# Side-chain swaps in a minibinder for a glutathione S-transferase

The target is a glutathione S-transferase family protein from Actinomycetota.

Target sequence: MITLYGIPGSATTAPHMVLEEIGAEYAFVLVERNADDVPTAPPGFLAISPFGKVPALDDDGLVLTESAAICLHLAATHPDAGLLAPPEDRHARATTVRHLMTLTNTVQAAYLRYFYGARYTTDPAGVDAVVAAAVAELNGLADHFAGVIGDGPFLLGERLCVADIYLAMLSSWSSDMEPADRWWARPALARHYDAVLARPGCRRAVEAEGGSLSSGA

Starting binder: GFFDLIRVTYEPFEDDPNYYVVTVEFRRKDGNSTFKEIFYVPVDDVDVTDRDALLEYLRRRRR

The predicted pose of the binder on its target:
Amino acid sequence: MITLYGIPGSATTAPHMVLEEIGAEYAFVLVERNADDVPTAPPGFLAISPFGKVPALDDDGLVLTESAAICLHLAATHPDAGLLAPPEDRHARATTVRHLMTLTNTVQAAYLRYFYGARYTTDPAGVDAVVAAAVAELNGLADHFAGVIGDGPFLLGERLCVADIYLAMLSSWSSDMEPADRWWARPALARHYDAVLARPGCRRAVEAEGGSLSSGA
Amino acid sequence: GFFDLIRVTYEPFEDDPNYYVVTVEFRRKDGNSTFKEIFYVPVDDVDVTDRDALLEYLRRRRR
Repeated sequence: MITLYGIPGSATTAPHMVLEEIGAEYAFVLVERNADDVPTAPPGFLAISPFGKVPALDDDGLVLTESAAICLHLAATHPDAGLLAPPEDRHARATTVRHLMTLTNTVQAAYLRYFYGARYTTDPAGVDAVVAAAVAELNGLADHFAGVIGDGPFLLGERLCVADIYLAMLSSWSSDMEPADRWWARPALARHYDAVLARPGCRRAVEAEGGSLSSGA
Repeated sequence: GFFDLIRVTYEPFEDDPNYYVVTVEFRRKDGNSTFKEIFYVPVDDVDVTDRDALLEYLRRRRR
């Protein structure tokens, strides 16, 4: 029995899309927080996720946190879904893992500074500078991934991989930025998002969370 | 949408009787497969025996 603990529209979206793509039987447990960002439901959530972060996965007693780790675990344990190349296809597998690490370690980290700039300085007067630097970094990262995709549709070309699902999630987080900073202002990234959401499983997960079913391009 | 509601069930949470475990089961419209959403509902927040009140409560929690 697979249980995903999460919040719609958070870093939960990528594991949720992966679960639908692999055709897993799973339950989605809604995590709730008070105004101070402290988990209030489910009871005992901190035993599952000690830092109170979402998502968390329980896979038959294997408790796993980190959205990218969950995505990689699910892709690796369901090879028939084709989201992670087998070990023999060293180039595709290594490239998928490298993209996934860039997405979680660099892109997602930059988004956290954009969303929560005050967490990344002890000087309240420095918050705007933290946010501005994050926007500049996110723009450079958007240009990088637009270049990798090129004519696409996906990071590896014709084949969807688990890193594409993660990229689709993260590109959607730019929707409240200034229009020129939105990732979908770049045609390659808009086309990429629409290609990922053309997958029925990915589309079902995003609809269930109330997310955007298209880039709007 | 992609989903039809087929079942809502509730049971007291064994580990903390101040909560109900509420399970909402959906059928996917493009097939016969199902999935579940699970809510931990404090016993004082809503009357879980009133199906309409419970569903409205859960819709608010999801927003």

All structures and changes in binding described here are computed predictions, and none has been checked by measurement.

## Variant 1

What happens when the starting binder takes Phe3 to Pro in its first strand and Arg62 to Ile in its helix?

Prediction: The pair weakens binding, so the starting design remains the running best. Phe3 rests against the target's Arg204 and Ala208, while Arg62 hydrogen-bonds to the Ala208 backbone. The variant cannot be placed reliably on the target. Proline suits strands poorly and isoleucine's side chain cannot hydrogen-bond, so either swap could be responsible.

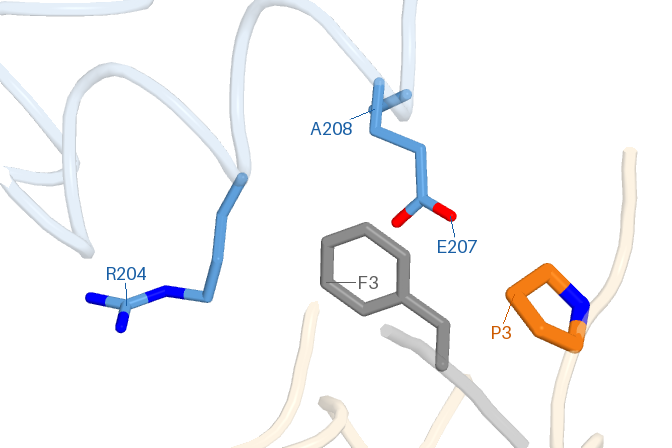
Phe3 to Pro, overlaid on the earlier pose, with the old side chain gray, the new one orange and target Arg204, Glu207 and Ala208 blue. Throughout, dashed lines are the polar contacts of just the one model drawn; the description keeps to bonds found in a majority of the models.

## Variant 2

How does the binder respond to Arg28 to Gln in its second strand and Tyr40 to Met in its third?

Prediction: It scores far below the running best. Arg28 forms a salt bridge with the target's Glu20, and Tyr40 covers the target's Val29, Pro42 and Pro43. The swaps remove a positive charge and a broad ring together, and no dependable pose emerges to separate their effects.

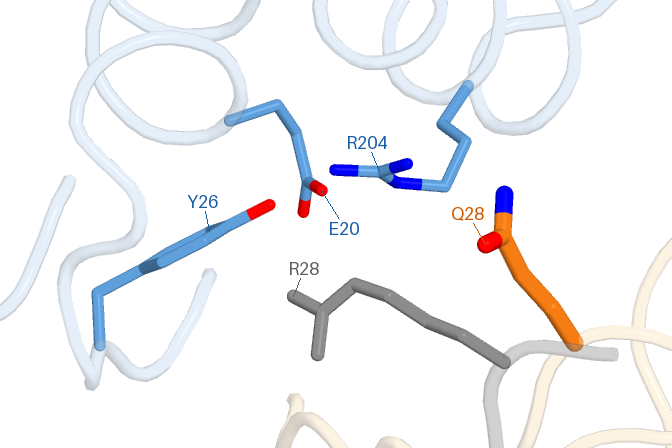
Arg28 to Gln, overlaid on the earlier pose, near target Glu20, Tyr26 and Arg204.

## Variant 3

What follows from Phe2 to Tyr in the binder's opening loop, with Ile38 to Phe in its third strand?

Prediction: Binding weakens sharply. Phe2 lies against the target's Arg203 and Glu207. Ile38 touches the target's Ala27 and Val29, and its backbone pairs with Phe28 and Leu30 on the same target strand. A larger ring might crowd that pairing, but the variant's pose is uncertain and tyrosine's added hydroxyl could also matter.

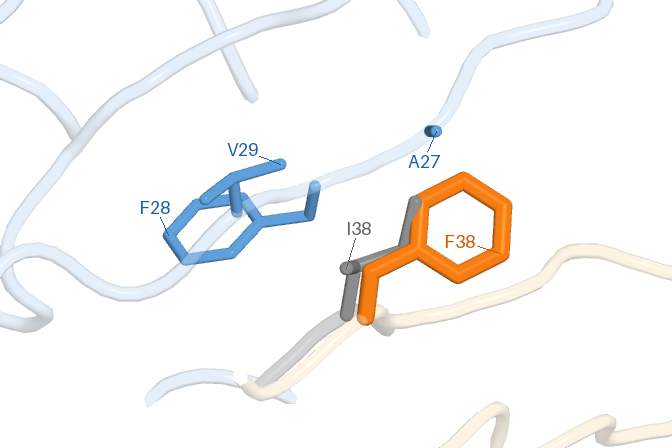
Ile38 to Phe beside target Ala27, Phe28 and Val29.

## Variant 4

What does Phe35 to Ile do in the binder's third strand?

Prediction: This swap greatly strengthens binding and gives a new running best. Phe35 only grazes the target's Tyr26, whereas isoleucine settles against it. The binder's Lys36 gains a backbone hydrogen bond with Tyr26, and its Arg28 gains one to the target's Ala24 backbone, although Phe3 leaves the target's Ala208. Isoleucine branches near the backbone and favors strands, which may help extend the pairing between the proteins.

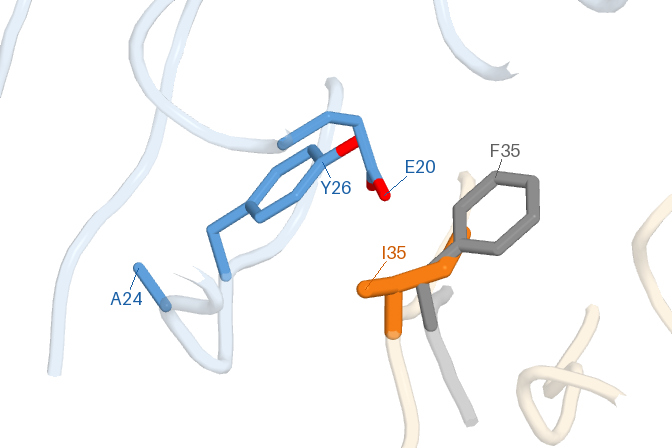
Phe35 to Ile with target Glu20, Ala24 and Tyr26.

## Variant 5

What comes of Gly1 to Ser at the binder's tip and Arg61 to Lys in its helix?

Prediction: The variant scores plainly above the running best, and both swaps are kept. Serine, like glycine, only brushes the target's Glu207. Lysine preserves arginine's packing and salt bridge with the target's Glu32. These unchanged contacts do not explain the gain.

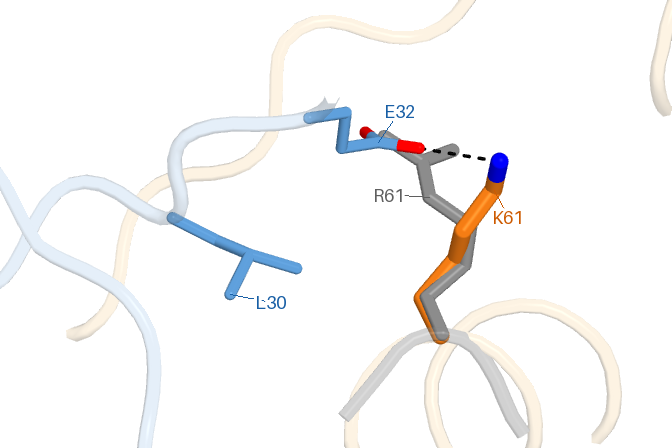
Arg61 to Lys near target Leu30 and Glu32.

## Variant 6

Does Glu37 to Met, in the binder's third strand, make a difference?

Prediction: Binding is about the same, and Glu37 stays. Glutamate hardly reaches the target's Phe28, while methionine lies against the ring. An added nonpolar contact does not automatically improve a design.

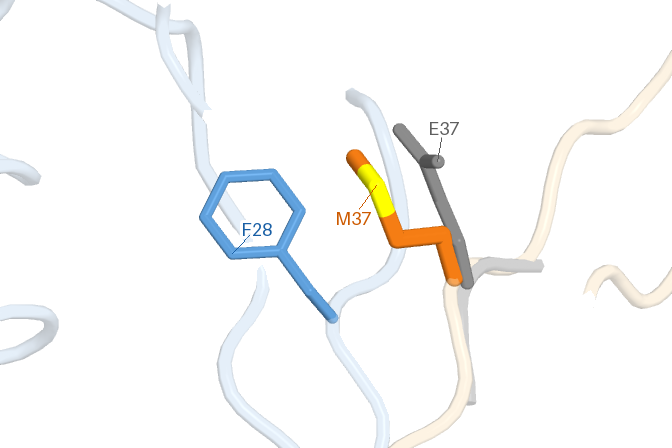
Glu37 to Met beside target Phe28.

## Variant 7

How does Phe39 to Leu fare, further along that binder strand?

Prediction: It scores level with the running best and is not adopted. Both side chains meet the target's Leu30, suggesting that a nonpolar group can serve here without being aromatic.

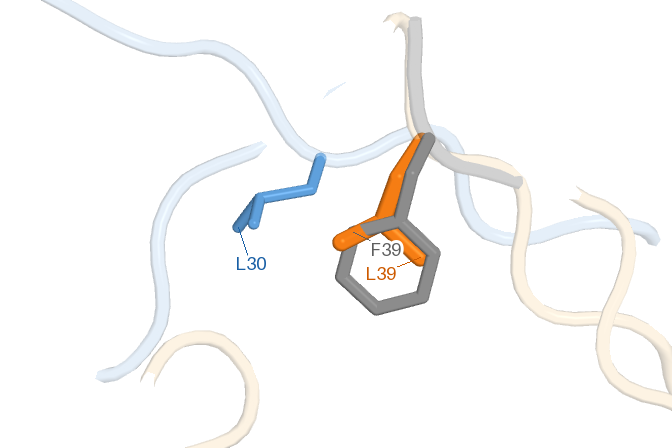
Phe39 to Leu beside target Leu30.

## Variant 8

What is the effect of Phe2 to Arg in the binder's opening loop?

Prediction: The swap weakens binding greatly. Phe2 now spans Arg203, Arg204 and Glu207 on a target helix and makes a backbone hydrogen bond to Glu207. Arginine forms a salt bridge with Glu207, but loses that backbone bond and the packing with both target arginines, and brings like charge near Arg203. The new ion pair apparently cannot repay those costs.

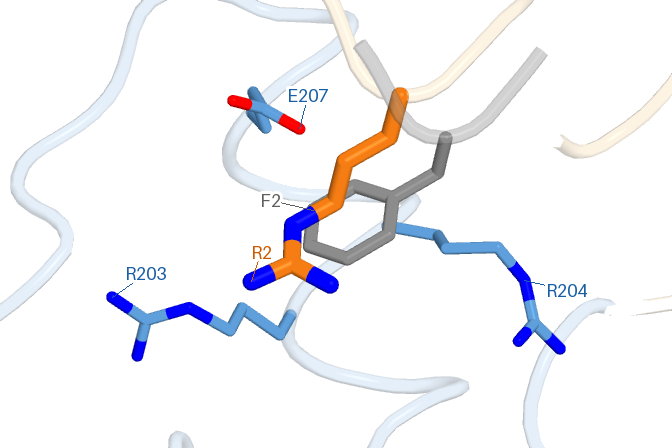
Phe2 to Arg among target Arg203, Arg204 and Glu207.

## Variant 9

What happens with Tyr19 to Phe in the binder's second strand and Arg62 to Leu in its helix?

Prediction: Together they strengthen binding and become the running best. Phe19 gives up tyrosine's hydrogen bond to the target's Thr40 backbone but stays against the target's Pro43. Arg62 now only skims the target's Pro8, whereas leucine nestles against the target's Leu30. The binder's Arg28 also gains a hydrogen bond to the target's Gly23 backbone. Better nonpolar packing may contribute, but neither swap is tested alone.

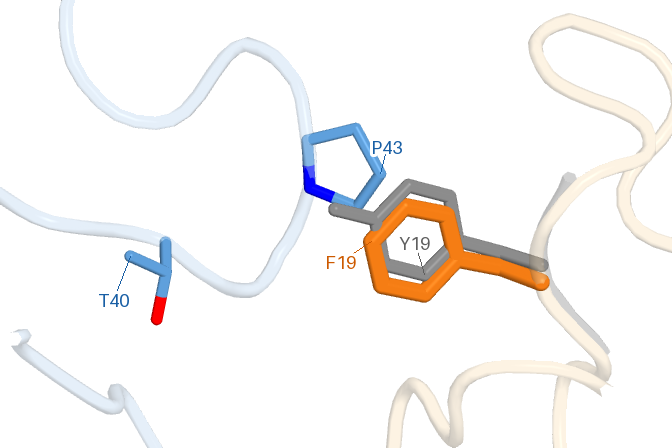
Tyr19 to Phe near target Thr40 and Pro43.

## Variant 10

How do Phe13 to Ile in a binder loop and Phe39 to Asn in the third strand affect binding?

Prediction: The result falls far below the running best. Ile13 loses phenylalanine's contact with the target's Pro43, and polar Asn39 scarcely meets the target's Leu30. The binder's Phe19, Ile38 and Tyr40 also lose contacts, although Tyr40 picks up the target's Ala41. The nonpolar surface seems to loosen broadly, and either swap could be the cause.

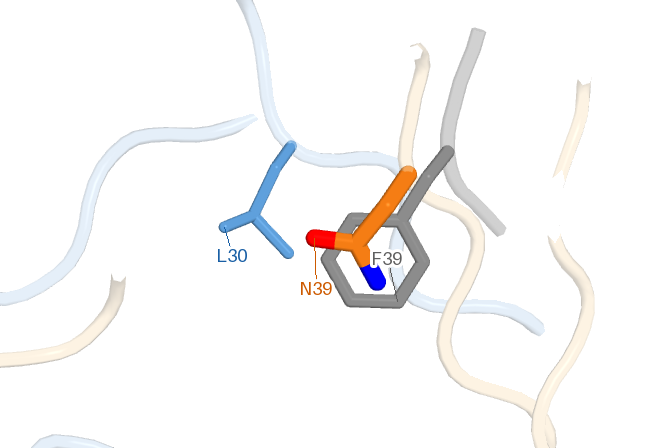
Phe39 to Asn beside target Leu30.

## Variant 11

What does Phe19 to Ala do in the binder's second strand?

Prediction: Binding is much weaker. Alanine lacks the ring's lasting contact with the target's Pro43, and the binder's Ile38, Tyr40 and Phe3 slip from the target's Ala27, Val29 and Glu20, respectively. New contacts from binder Thr34 to target Glu25 and binder Tyr40 to target Ala41 do not compensate. Aromatic rings stack well on proline, and this one probably helps position the surrounding interface.

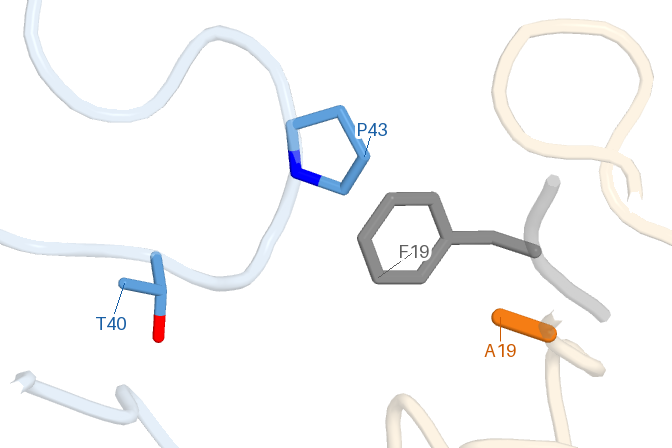
Phe19 to Ala near target Thr40 and Pro43.

## Variant 12

What results from Arg28 to Asp and Tyr40 to Gly, on neighboring binder strands?

Prediction: This variant scores far below the running best, with no trustworthy pose. Aspartate would put negative charge by the target's Glu20, and is too short to mimic arginine's bonds to the target's Gly23 and Ala24 backbones. Glycine removes the ring covering the target's Val29, Pro42 and Pro43. Either change could account for the loss.

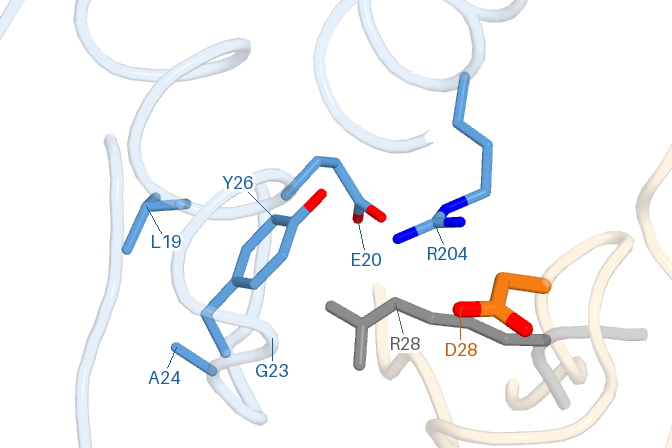
Arg28 to Asp, overlaid on the earlier pose, near target Glu20, Gly23, Ala24 and Arg204.

## Variant 13

What about Asp30 to Glu in a binder loop, with Leu62 to Arg in the helix?

Prediction: Binding barely changes, and neither swap is kept. Glu30 loses aspartate's salt bridge with the target's Arg204, making only glancing contact there and at Pro200. Arg62 trades packing against the target's Leu30 for a hydrogen bond to the target's Ala208 backbone, so this position may have two workable options.

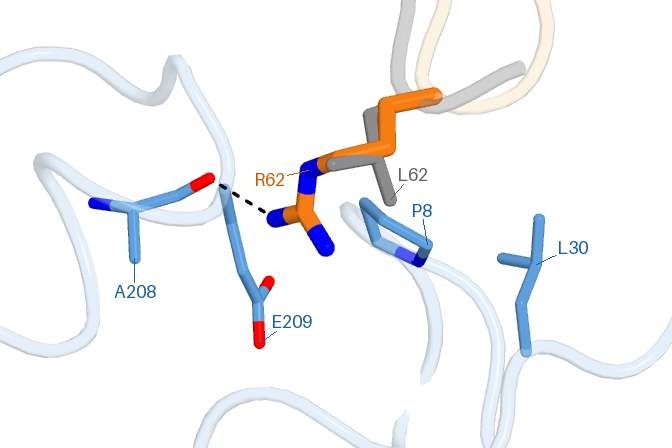
Leu62 to Arg with target Pro8, Leu30, Ala208 and Glu209.

## Variant 14

How does the binder fare with Arg28 to Met in its second strand and Asp30 to Leu in the following loop?

Prediction: The pair weakens binding severely. Neither nonpolar replacement can form the original salt bridges, from binder Arg28 to target Glu20 and from binder Asp30 to target Arg204. Lost charge pairing is a plausible cause, though the model cannot settle on a pose.

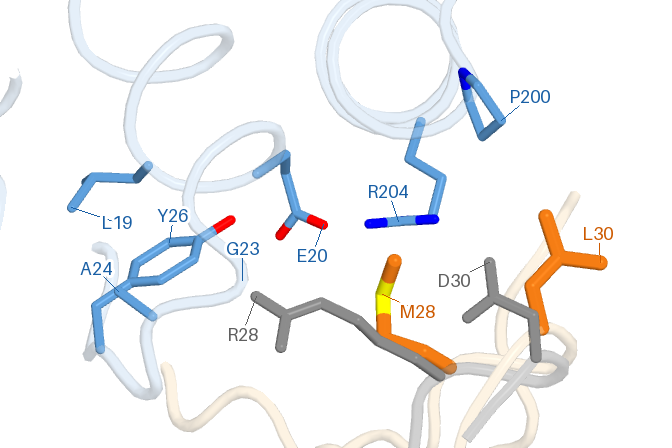
Arg28 to Met and Asp30 to Leu, overlaid on the earlier pose, near target Glu20, Pro200 and Arg204.

## Variant 15

What does the binder's loop swap Asp30 to Glu do alone?

Prediction: It scores about even with the running best, so Asp30 stays. The longer glutamate has no persistent target contact, which suggests that aspartate's salt bridge with the target's Arg204 is dispensable. That points toward Arg28 in variant 14, although Leu30 might do harm of its own.

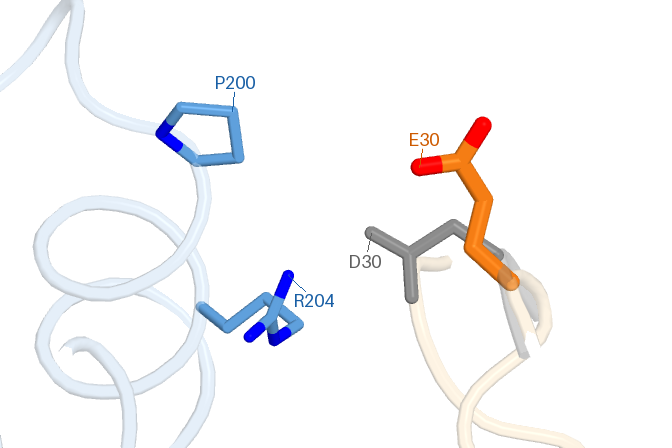
Asp30 to Glu near target Pro200 and Arg204.

## Variant 16

What follows from Arg28 to Trp in the binder's second strand and Leu62 to Asp in its helix?

Prediction: The score drops far below the running best. Tryptophan hydrogen-bonds to the target's Glu20 and leans on Arg204 and Ala208, but lacks arginine's salt bridge and bonds to the target's Gly23 and Ala24. Asp62 leaves the target's Leu30, and the binder's Phe2 and Phe3 lose packing. The bulky ring may displace them, though its effect is not isolated.

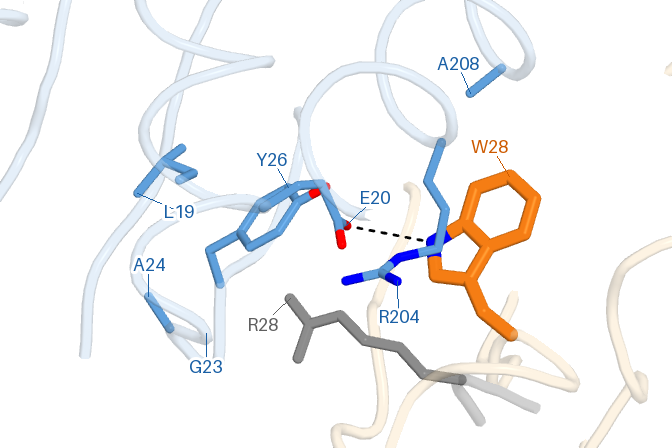
Arg28 to Trp among target Glu20, Gly23, Ala24, Arg204 and Ala208.

## Variant 17

What is the effect of Phe3 to Val in the binder's first strand?

Prediction: Binding weakens greatly. Phe3 reaches the target's Glu20 and Arg204, while valine holds no steady contact. The binder's Arg28 gains packing with the target's Arg204 but loses its bond to Gly23, and binder Thr34 loses its backbone bond to target Glu25. Valine suits strands, so insufficient reach seems the likelier problem.

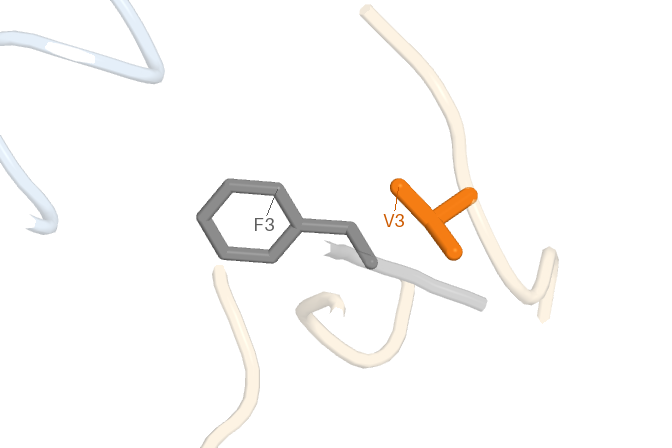
Phe3 to Val, with the old binder overlaid on the new pose and no target residue near enough to draw.

## Variant 18

What happens with Phe2 to Glu in the binder's opening loop and Phe39 to Ile in its third strand?

Prediction: The variant scores plainly below the running best. Ile39 still meets the target's Leu30. Glu2 keeps contact with the target's Arg204 but loses Arg203 and sets like charge beside Glu207. Bonds from binder Arg28 to target Gly23 and binder Thr34 to target Glu25 also disappear. Glu2 is the likelier cause, though it is not tested alone.

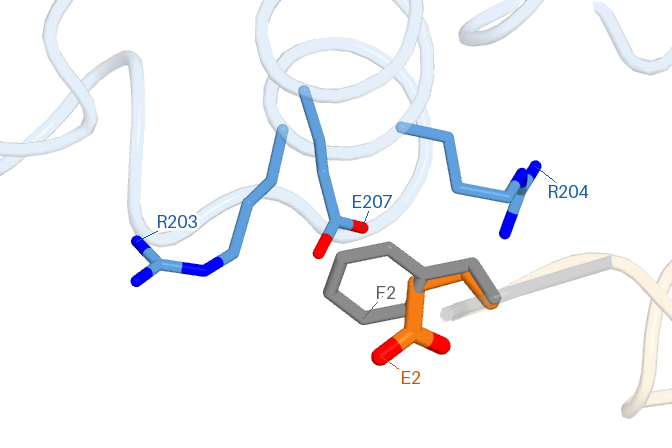
Phe2 to Glu among target Arg203, Arg204 and Glu207.

## What the predictions favor

The best design overall is variant 9, which scores far above the start and has a confidently predicted interface. It carries Gly1 to Ser, Tyr19 to Phe, Phe35 to Ile, Arg61 to Lys and Arg62 to Leu.

Final binder: SFFDLIRVTYEPFEDDPNFYVVTVEFRRKDGNSTIKEIFYVPVDDVDVTDRDALLEYLRRKLR

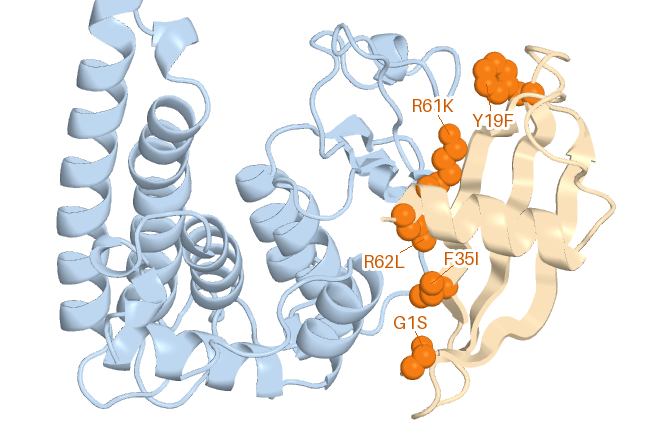
The final complex, with the target pale blue, the binder pale orange and side chains that differ from the start as orange spheres.

The predictions favor a binder strand paired backbone to backbone with the target's Tyr26, Phe28 and Leu30. Branched, nonpolar Ile35 gives the one clear gain from a single swap. Ile38 and Tyr40 supply further packing, and position 39 accepts phenylalanine or leucine.

On either side, the models favor aromatic rings: binder Phe2 and Phe3 against the target's helical surface around Arg204, and binder Phe19, joined by Phe13, against the target's Pro43. Binder Arg28 offers a long, positive side chain to the target's Glu20 and nearby backbone. Every variant replacing it scores far lower, although each includes a second swap. Binder Lys61 pairs with the target's Glu32, while positions 30, 37 and 62 show some latitude.

The predictions argue against charge at binder position 2, small side chains at 3 or 19 and, less conclusively, losing Arg28, enlarging Ile38, removing the Tyr40 ring or making position 39 polar.